# Antibody mutations at the surface of an acylphosphatase

The target was an acylphosphatase from Bacillota: MERRKYLFKGRVQGVGFRFRCFSIANELKLTGFVKNEYDGSVSMEVQGEGMIIERMIEKLYQQPFIEIEQIHYHLLNIKENEKSFEIRY

The starting binder was an antibody Fv: VH: QVQLVQSGAEVKKPGASVKVSCKASGYSFVYPIMHWVRQAPGQGLEWMGYINLLTGRAKYNEKFKGKATMTSDTSASTAYMELSSLRSDDTAVYYCARFTQRGLDDNDYWGQGTTVTVSS VL: DIVMTQSPSTLSASVGDRVTITCKASQSINDELAWYQQKPGKAPKLLISDADDLQSGVPSRFSGSGSGTEFTLTISSLQPDDFATYFCQQYDDTKYTFGQGTKLEIK

Co-folded model of the target and the binder:
């Protein structure tokens, strides 16, 4: 069980990326949120088993209209009692 | 395991064009981005742009717009870069590369390089 | 565009020396910097990503540090295999600018 903060750069805004994050995370029973940043990047906090988080990232790379050019993450403390994955504005 | 194999060295006259290929094996469409980097003799590395092997969409460094044209053959897992109106200062080694993808595959992968020599 | 300036351009050193190579960005790139090693006639090889994350299989004598605009690559005890050219690369702005390189030569 771990929590990761990701930053995604590339063709990631205005292409349905946050909705795909939401859809895939809920399918995989991961919790957290995803948010557009003002510089055109997308940030995401995601919590669950590391291998399942990496499966989410794999699925996101497979989206033909989304282009993740750069990805970065660091670990965060676990957030207890988080039940869902949300889109934040 | 990803392996990138490029076409062989080319010697061209000024004004000609050249097309360099980069065939990927073990390449998963999980990350379809392929970068092109050039290195002039005795000089540093210079990013030229990338192509998405799955969609054929390319993004160019402004410096190389009009000089380089990137294309792909998805069924052959091959990227191409064509350089037009060659000049002597286009003499360089040209690399294809897959940069590290944190959270999926931390390794980088580079082709062996293709030397293009432009001389009269 | 973000300009990456390496120093020194050439560094002469002996086996066993501690060497430090500096890379300066023209604007903040947070920790989005990689270090590459390149030997003559070979493609570059990634050593360090995100300023201080050592790649698997890279000897522990290599280390990276820095954030924002100033970054260093350190080799704690130089070995014969380390004589090569070193490049930094920024990837903060999706334009992937490299430094001009630092040639590390045997003294």
């Amino acid at each position: 069980m771990e929590r990761r903060k990701y930053l995604f750069k590339g063709r990631v805004q205005g292409v349905g990326f946050r909705f795909r994050c939401f859809s895939i995370a809920n399918e995989l029973k991961l919790t957290g949120f995803v948010k557009n940043e003002y510089d055109g990047s997308v940030s995401m906090e995601v919590q669950g088993e590391g291998m399942i988080i990496e499966r989410m990232i794999e699925k996101l790379y497979q989206q033909p209209f989304i282009e993740i050019e750069q990805i970065h993450y660091h670990l965060l403390n676990i957030k207890e009692n988080e039940k869902s994955f949300e889109i934040r504005y | 395991q990803v392996q990138l194999v490029q076409s062989g060295a080319e010697v061209k006259k000024p004004g000609a064009s050249v097309k360099v290929s980069c065939k990927a094996s073990g390449y998963s469409f999980v990350y379809p981005i392929m970068h092109w980097v050039r290195q002039a003799p005795g000089q540093g590395l210079e990013w030229m742009g990338y192509i998405n092997l799955l969609t054929g969409r390319a993004k160019y460094n402004e410096k190389f717009k009009g000089k380089a044209t990137m294309t792909s053959d998805t069924s052959a897992s091959t990227a191409y870069m064509e350089l037009s109106s060659l000049r002597s200062d286009d003499t360089a080694v040209y690399y294809c590369a897959r940069f590290t993808q944190r959270g999926l595959d931390d390794n980088d992968y580079w082709g062996q390089g293709t030397t293009v020599t432009v001389s009269s | 565009d973000i300009v990456m300036t390496q120093s020194p351009s050439t560094l002469s050193a002996s086996v066993g020396d501690r060497v430090t190579i500096t890379c300066k960005a023209s604007q903040s790139i947070n920790d989005e910097l990689a270090w590459y090693q390149q030997k003559p006639g070979k493609a570059p090889k990634l050593l360090i990503s995100d300023a201080d994350d050592l790649q698997s299989g890279v000897p522990s004598r290599f280390s990276g540090s820095g954030s924002g605009t100033e970054f260093t690559l350190t080799i704690s005890s130089l070995q014969p295999d380390d004589f090569a050219t070193y490049f930094c690369q920024q990837y903060d702005d999706t334009k992937y600018t490299f430094g001009q390189g630092t040639k590390l030569e045997i003294k």

Binder residues carry H: or L: for the heavy or light chain, each numbered sequentially, and target residues have no prefix. All structures and effects on binding described here came from computation rather than experiment.

## The site

The site spanned a helical patch (E54, I57, E58, Y61, Q62), strand residues K9, G10 and E67 through Y73, and loop residues D39, Q63 and I66. It mixed acidic side chains with nonpolar and aromatic ones.

Each candidate was built on and compared with the reference, the best design up to that point. The first reference was the starting Fv, which could not be placed reliably on the target.

## H:L53F

H:L53, in CDR-H2, had no assignable contacts. Changing it to phenylalanine left predicted binding about the same. The binder's placement remained uncertain, and leucine stayed.

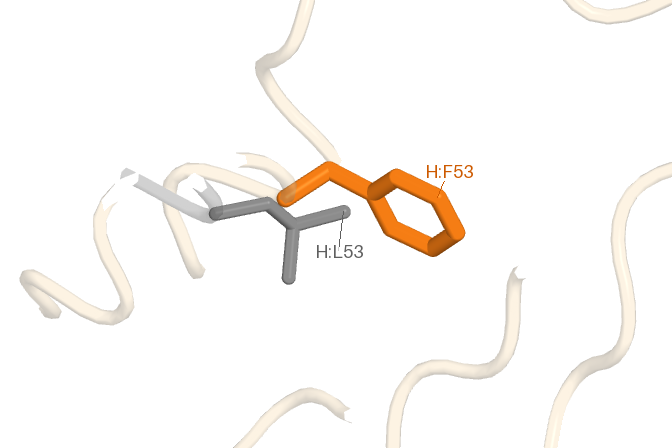
H:L53F is shown with the old side chain gray and the new one orange; target residues, blue in other close-ups, are too distant to appear. These views use one predicted model apiece and draw its polar contacts as dashes; the text goes by what most predictions agree on, which may be fewer bonds.

## H:Y50L and H:R57G

This candidate removed a ring and a positive charge from CDR-H2, neither with a defined partner. It underperformed in silico and was dropped. With neither complex reliably modelled, contacts could not explain why.

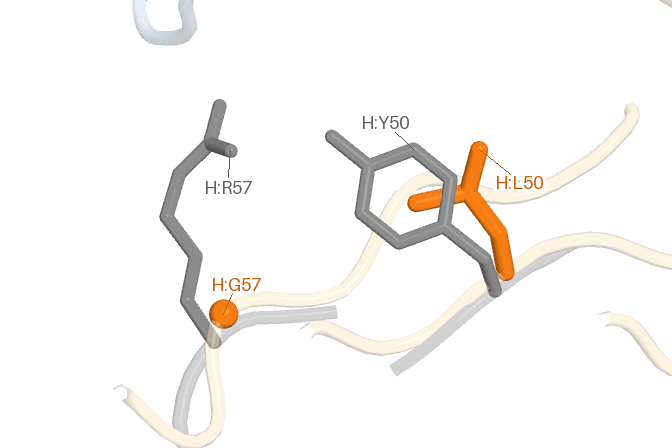
H:Y50L and H:R57G appear with no target residue near enough to draw.

## H:I33W

Tryptophan replaced H:I33 of CDR-H1, whose contacts were likewise undefined. The mutation was predicted to boost binding and entered the reference. The binder now had a defined position, with H:W33 against Y61, I68, E69, Q70 and I71 and hydrogen-bonded to the I68 backbone. The broad indole probably helped by bridging helix and strand.

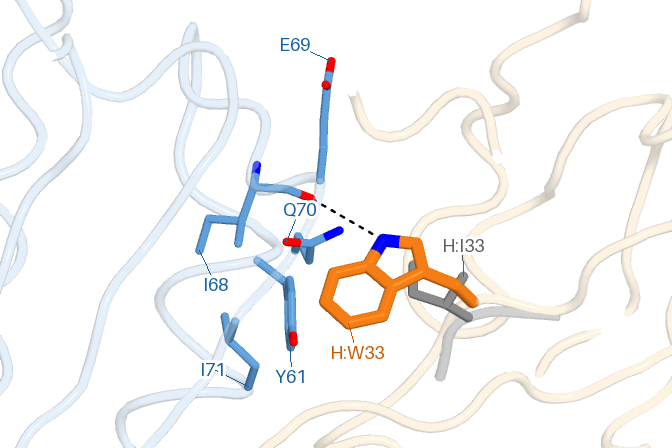
H:I33W is shown with Y61 and I68 through I71.

## H:T100R

H:T100 in CDR-H3 had no persistent target contact. With arginine there, predicted binding was stronger, and the mutation was kept. Arginine found no steady partner either, but H:L104 gained contact with I71 as H:Y31 lost it. The benefit may have been indirect, through loop shape or attraction to the acidic surface.

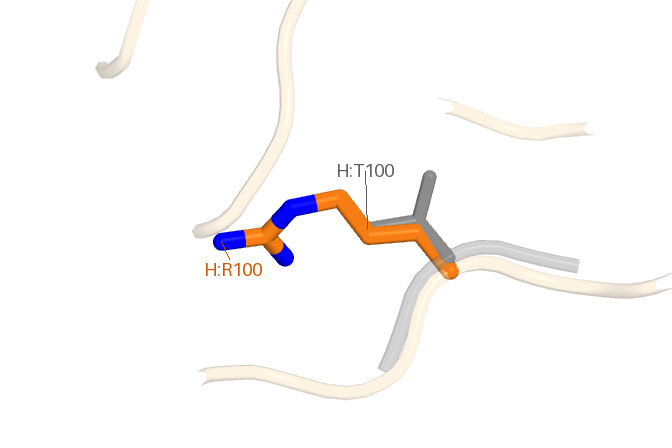
H:T100R appears with no target residue in drawing range.

## L:Y96D

L:Y96 in CDR-L3 lay against Q70 and hydrogen-bonded to it. Aspartate was computed to be highly unfavorable, so tyrosine stayed. The complex lost its defined arrangement, plausibly because the mutation both removed the ring and put negative charge near E69.

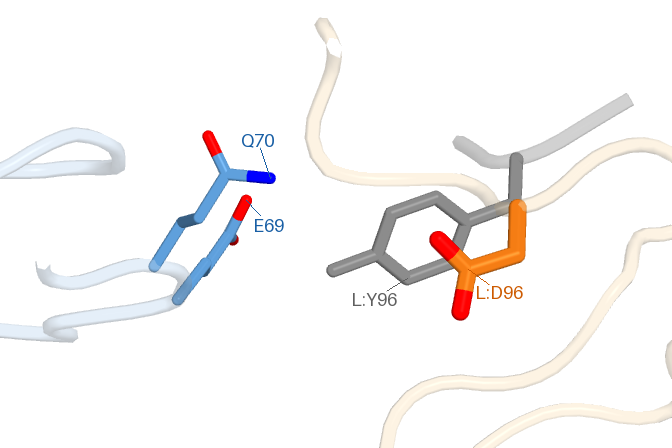
L:Y96D is shown beside E69 and Q70.

## H:Y31D

H:Y31 in CDR-H1 only grazed Y61. Substituting aspartate made little difference in silico, and the reference stood. Aspartate grazed Y61 too, while H:Y50 lost a hydrogen bond to E67. The ring apparently contributed little in this setting.

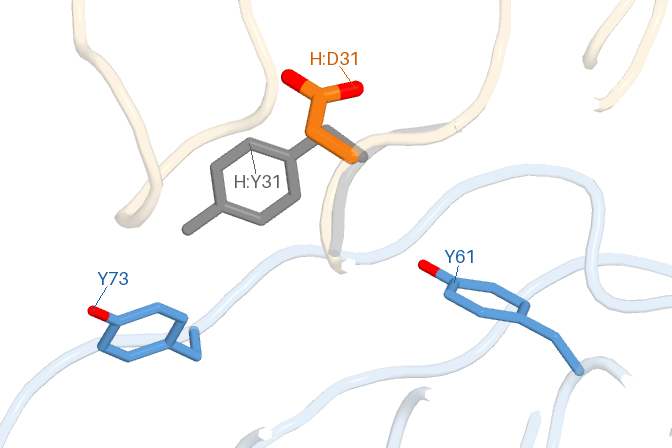
H:Y31D is drawn with Y61 and Y73.

## H:V30R and H:R102H

H:V30 in CDR-H1 touched E54 and E58, and its backbone hydrogen-bonded to Y61. H:R102 in CDR-H3 rested on H72 and bonded through its backbone to H72 and Y73. The double mutant was predicted to bind worse and was set aside.

H:R30 formed a salt bridge with E54 but left E58, H:H102 lost the hydrogen bond to H72, and H:L104 left I71. These losses may have outweighed the new charge pair.

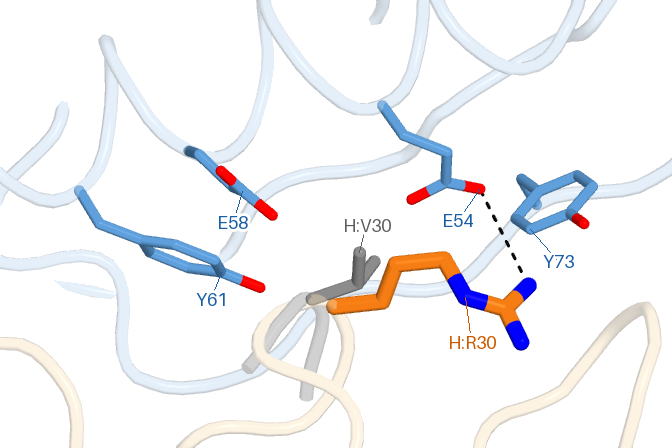
H:V30R is shown with E54, E58, Y61 and Y73.

## H:W33R and H:N52W

H:W33 spanned Y61 and the strand, while H:N52 in CDR-H2 brushed Y61. Predicted binding was far weaker with arginine and tryptophan in their places, and neither was kept. No dependable placement emerged. Losing the indole's contacts, crowding at H:52, or both could have been responsible.

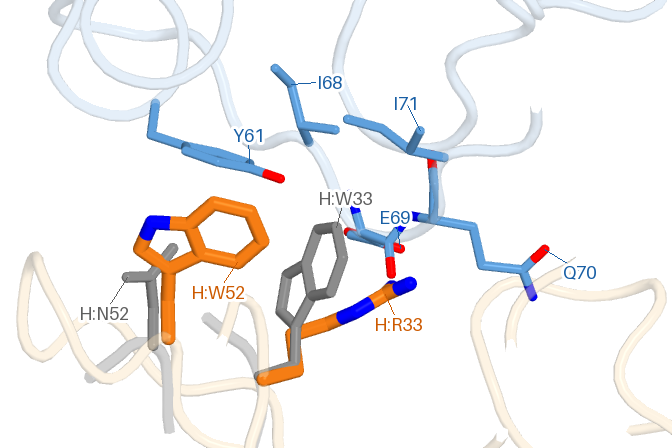
H:W33R and H:N52W are shown with Y61 and I68 through I71.

## H:V30T and L:D53I

H:V30 sat against E54 and E58, whereas L:D53 in CDR-L2 had no lasting partner. Together these mutations were predicted to diminish binding, leaving the reference unchanged. Threonine kept the backbone bond to Y61 but lost both glutamate contacts, and L:I53 stayed unengaged. Poorer packing on the helix was a possible cause, though neither mutation was tested alone.

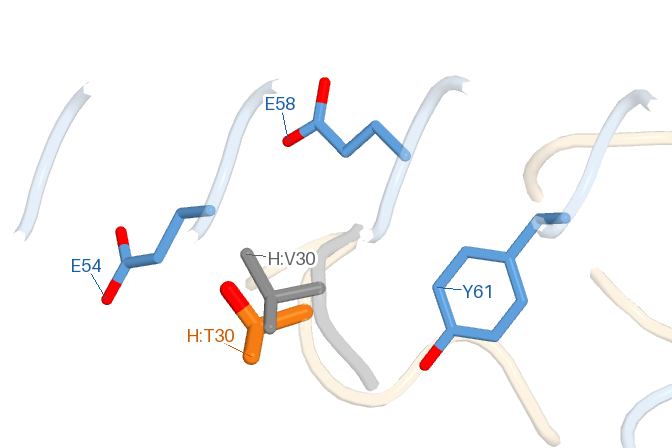
H:V30T appears beside E54, E58 and Y61.

## H:F29K and H:W33L

In CDR-H1, H:F29 skimmed E58 and Y61, while H:W33 held its broad patch and its bond to I68. This candidate outperformed the reference in silico by a wide margin and replaced it.

H:K29 formed a salt bridge with E58, and H:L33 touched only E69. H:Y31 regained I71, H:Y50 switched its hydrogen bond from E67 to E69, and H:R57 bonded to the Q63 backbone. Meanwhile, H:V30 lost its bond to Y61 and H:L54 left E58. Lysine may have complemented the acidic helix while the smaller leucine let the loops resettle, but their contributions could not be separated.

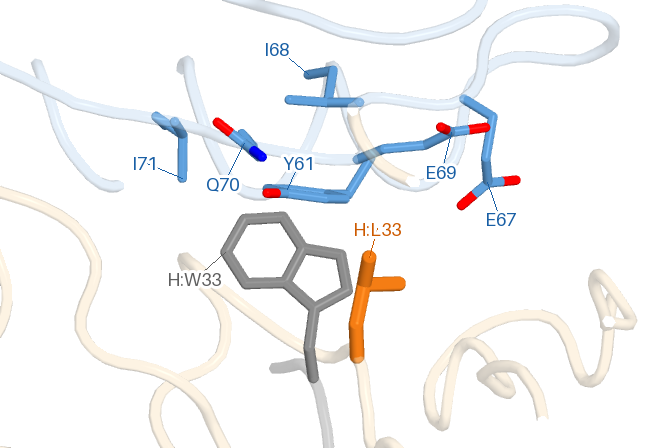
H:W33L is drawn with Y61 and E67 through I71.

## H:Q101M

H:Q101 in CDR-H3 nestled against I71 and H72 and hydrogen-bonded to the I71 backbone. With methionine, the Fv was predicted to bind far worse, so glutamine stayed. H:M101 merely brushed Y61. The light chain gained contacts with E69 and Q70, but the H:K29 salt bridge, the H:K59 contact with E69 and the H:R102 bond to H72 disappeared. Methionine lacks the amide that probably aligned the loop with the strand.

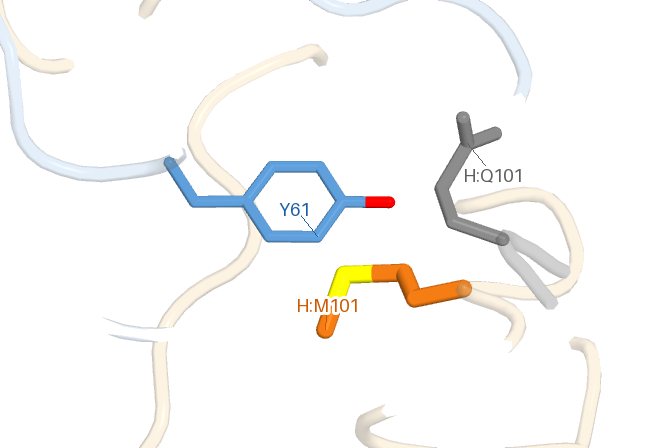
H:Q101M is shown with Y61.

## H:Q101G

Glycine removed the same glutamine side chain from beside I71 and H72. This was computed to be strongly unfavorable and was not retained. H:G101 scarcely reached I71, and H:R102 again lost its bond to H72, suggesting that glutamine also positioned its neighbor.

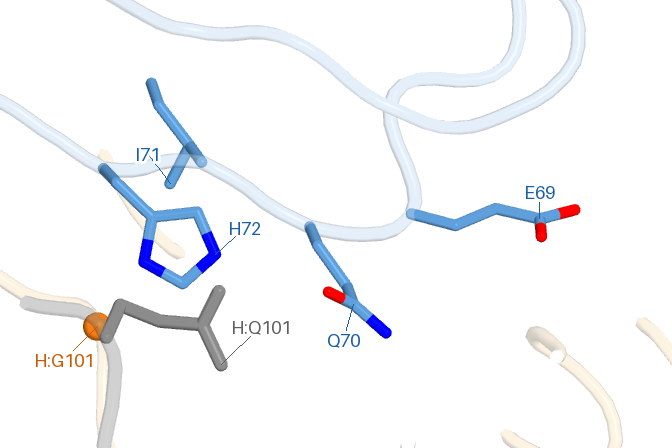
H:Q101G appears with E69 through H72.

## H:Y31M and H:Q101I

H:Y31 and H:Q101 both contacted I71, the latter also touching H72. Their joint replacement greatly weakened predicted binding and was discarded. The binder could no longer be placed with confidence. Loss of the amide fitted the other H:101 results, although H:Y31M may have contributed.

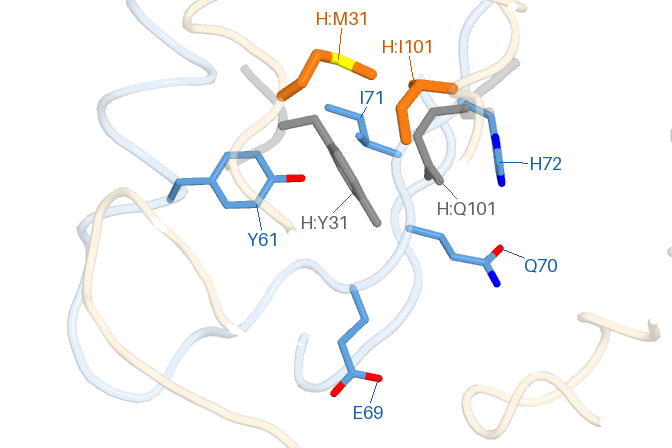
H:Y31M and H:Q101I are drawn with Y61 and E69 through H72.

## H:V30L and L:D92K

H:V30 now touched E54 and I57, and the backbone of L:D92 in CDR-L3 hydrogen-bonded to K9. The pair of mutations was predicted to boost binding, and both joined the reference.

H:L30 kept the helix contacts and restored the backbone bond to Y61. L:K92 kept its bond to K9 and added a salt bridge with D39. H:Y31 gained a hydrogen bond to the E69 backbone and the L:Y91 backbone gained one to K9, though H:K29 lost its salt bridge. A better nonpolar fit, the charge reversal near D39, or both may have helped.

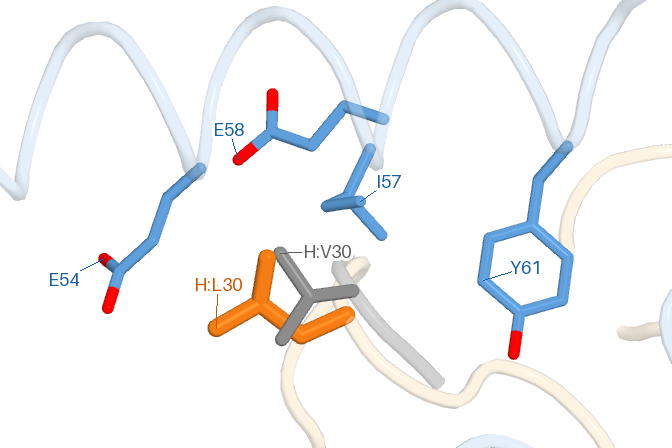
H:V30L is shown with E54, I57, E58 and Y61.

## H:Y50K and H:G103I

H:Y50 lay across E67 and E69, hydrogen-bonding to the latter, and the H:G103 backbone bonded to Y73. The candidate underperformed severely in silico and was dropped. Its position on the target became uncertain. Lysine may have been a poor substitute for the ring, or branched isoleucine may have strained CDR-H3.

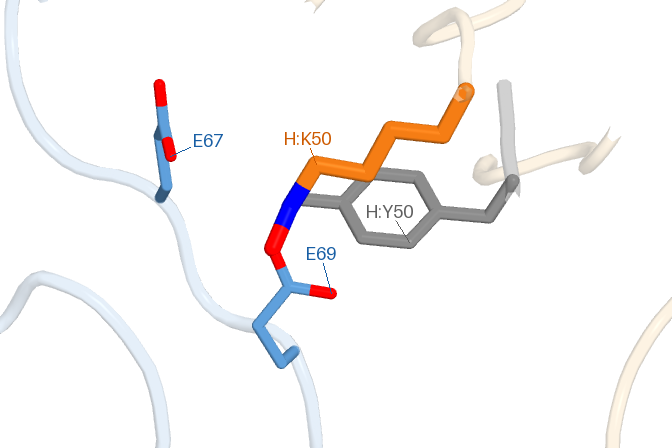
H:Y50K appears beside E67 and E69.

## H:L33K

Lysine replaced H:L33, which rested against E69. Predicted binding was much weaker, so leucine remained. H:K33 made a salt bridge with E67 and bonded to the I68 backbone, but H:Y50 lost its bond to E69 and H:Q101 its packing against I71. A charge here seemingly disturbed more than it added, consistent with the earlier candidate carrying H:R33.

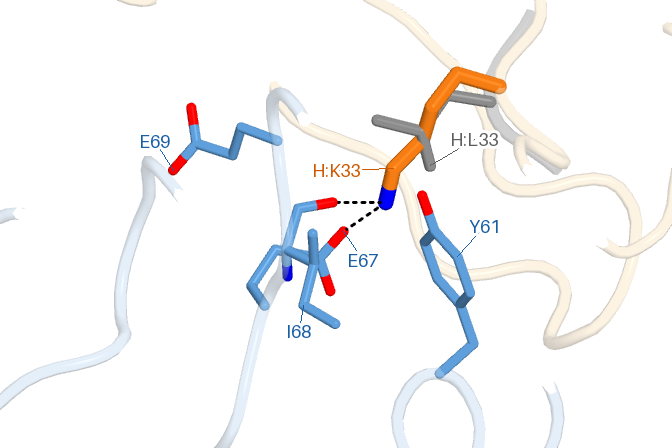
H:L33K is drawn with Y61, E67, I68 and E69.

## L:E32D

L:E32 in CDR-L1 formed a salt bridge with K9. Shortening it to aspartate was computed to be roughly neutral, and the reference stood. The bridge persisted, suggesting that either side chain could reach the lysine.

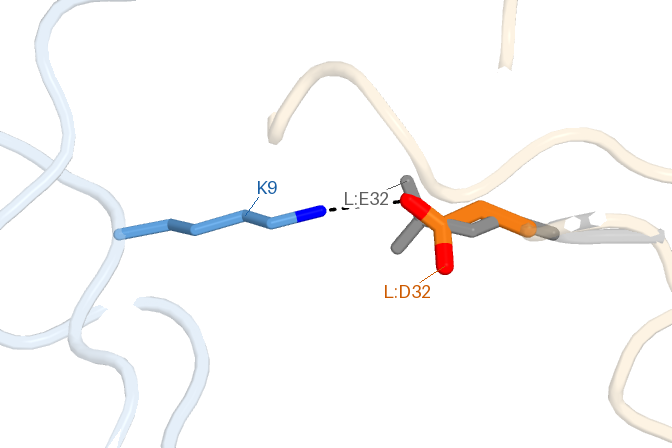
L:E32D is shown with K9.

## The resulting design and the target's preferences

The best design was the candidate that added H:V30L and L:D92K: VH: QVQLVQSGAEVKKPGASVKVSCKASGYSKLYPLMHWVRQAPGQGLEWMGYINLLTGRAKYNEKFKGKATMTSDTSASTAYMELSSLRSDDTAVYYCARFRQRGLDDNDYWGQGTTVTVSS VL: DIVMTQSPSTLSASVGDRVTITCKASQSINDELAWYQQKPGKAPKLLISDADDLQSGVPSRFSGSGSGTEFTLTISSLQPDDFATYFCQQYKDTKYTFGQGTKLEIK

It differed from the start by H:F29K, H:V30L, H:I33L, H:T100R and L:D92K. It was predicted to bind far better than the start, through a confidently modelled interface.

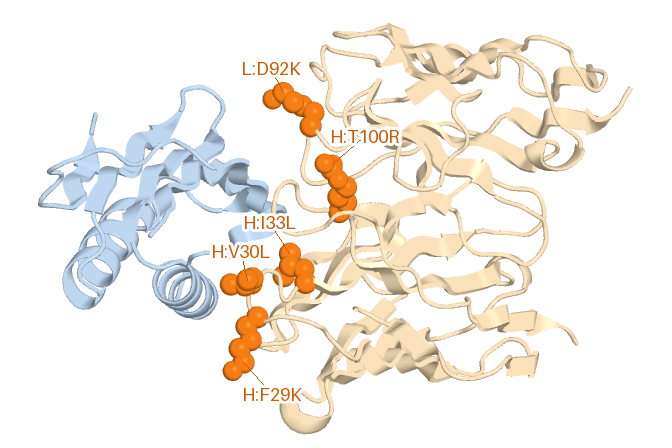
The whole final complex is shown with the target pale blue, the binder pale orange and side chains that differ from the start as orange spheres.

The predictions favored a binder that hydrogen-bonded along the E67 to Y73 strand. The clearest preference was glutamine at H:101, reaching the I71 backbone, supported by backbone bonds from H:R102 and H:G103. Tyrosine was favored over aspartate at L:96, and both candidates lacking H:Y50 fared worse, though each carried a second mutation. At H:33, leucine or tryptophan featured in the improved designs, but the starting isoleucine suggested that hydrophobicity alone was insufficient.

Around that strand, the favored design set nonpolar H:L30 against the helix and lysines at H:29 and L:92 near E58 and D39, all on evidence from paired mutations. H:R57, H:K59 and an acid at L:32 complemented E67, E69 and K9, respectively, and arginine was favored at H:100 without steady contact. The predictions argued against removing the H:101 amide, placing positive charge at H:33, or gaining a salt bridge at the expense of the CDR-H3 contacts with I71 and H72.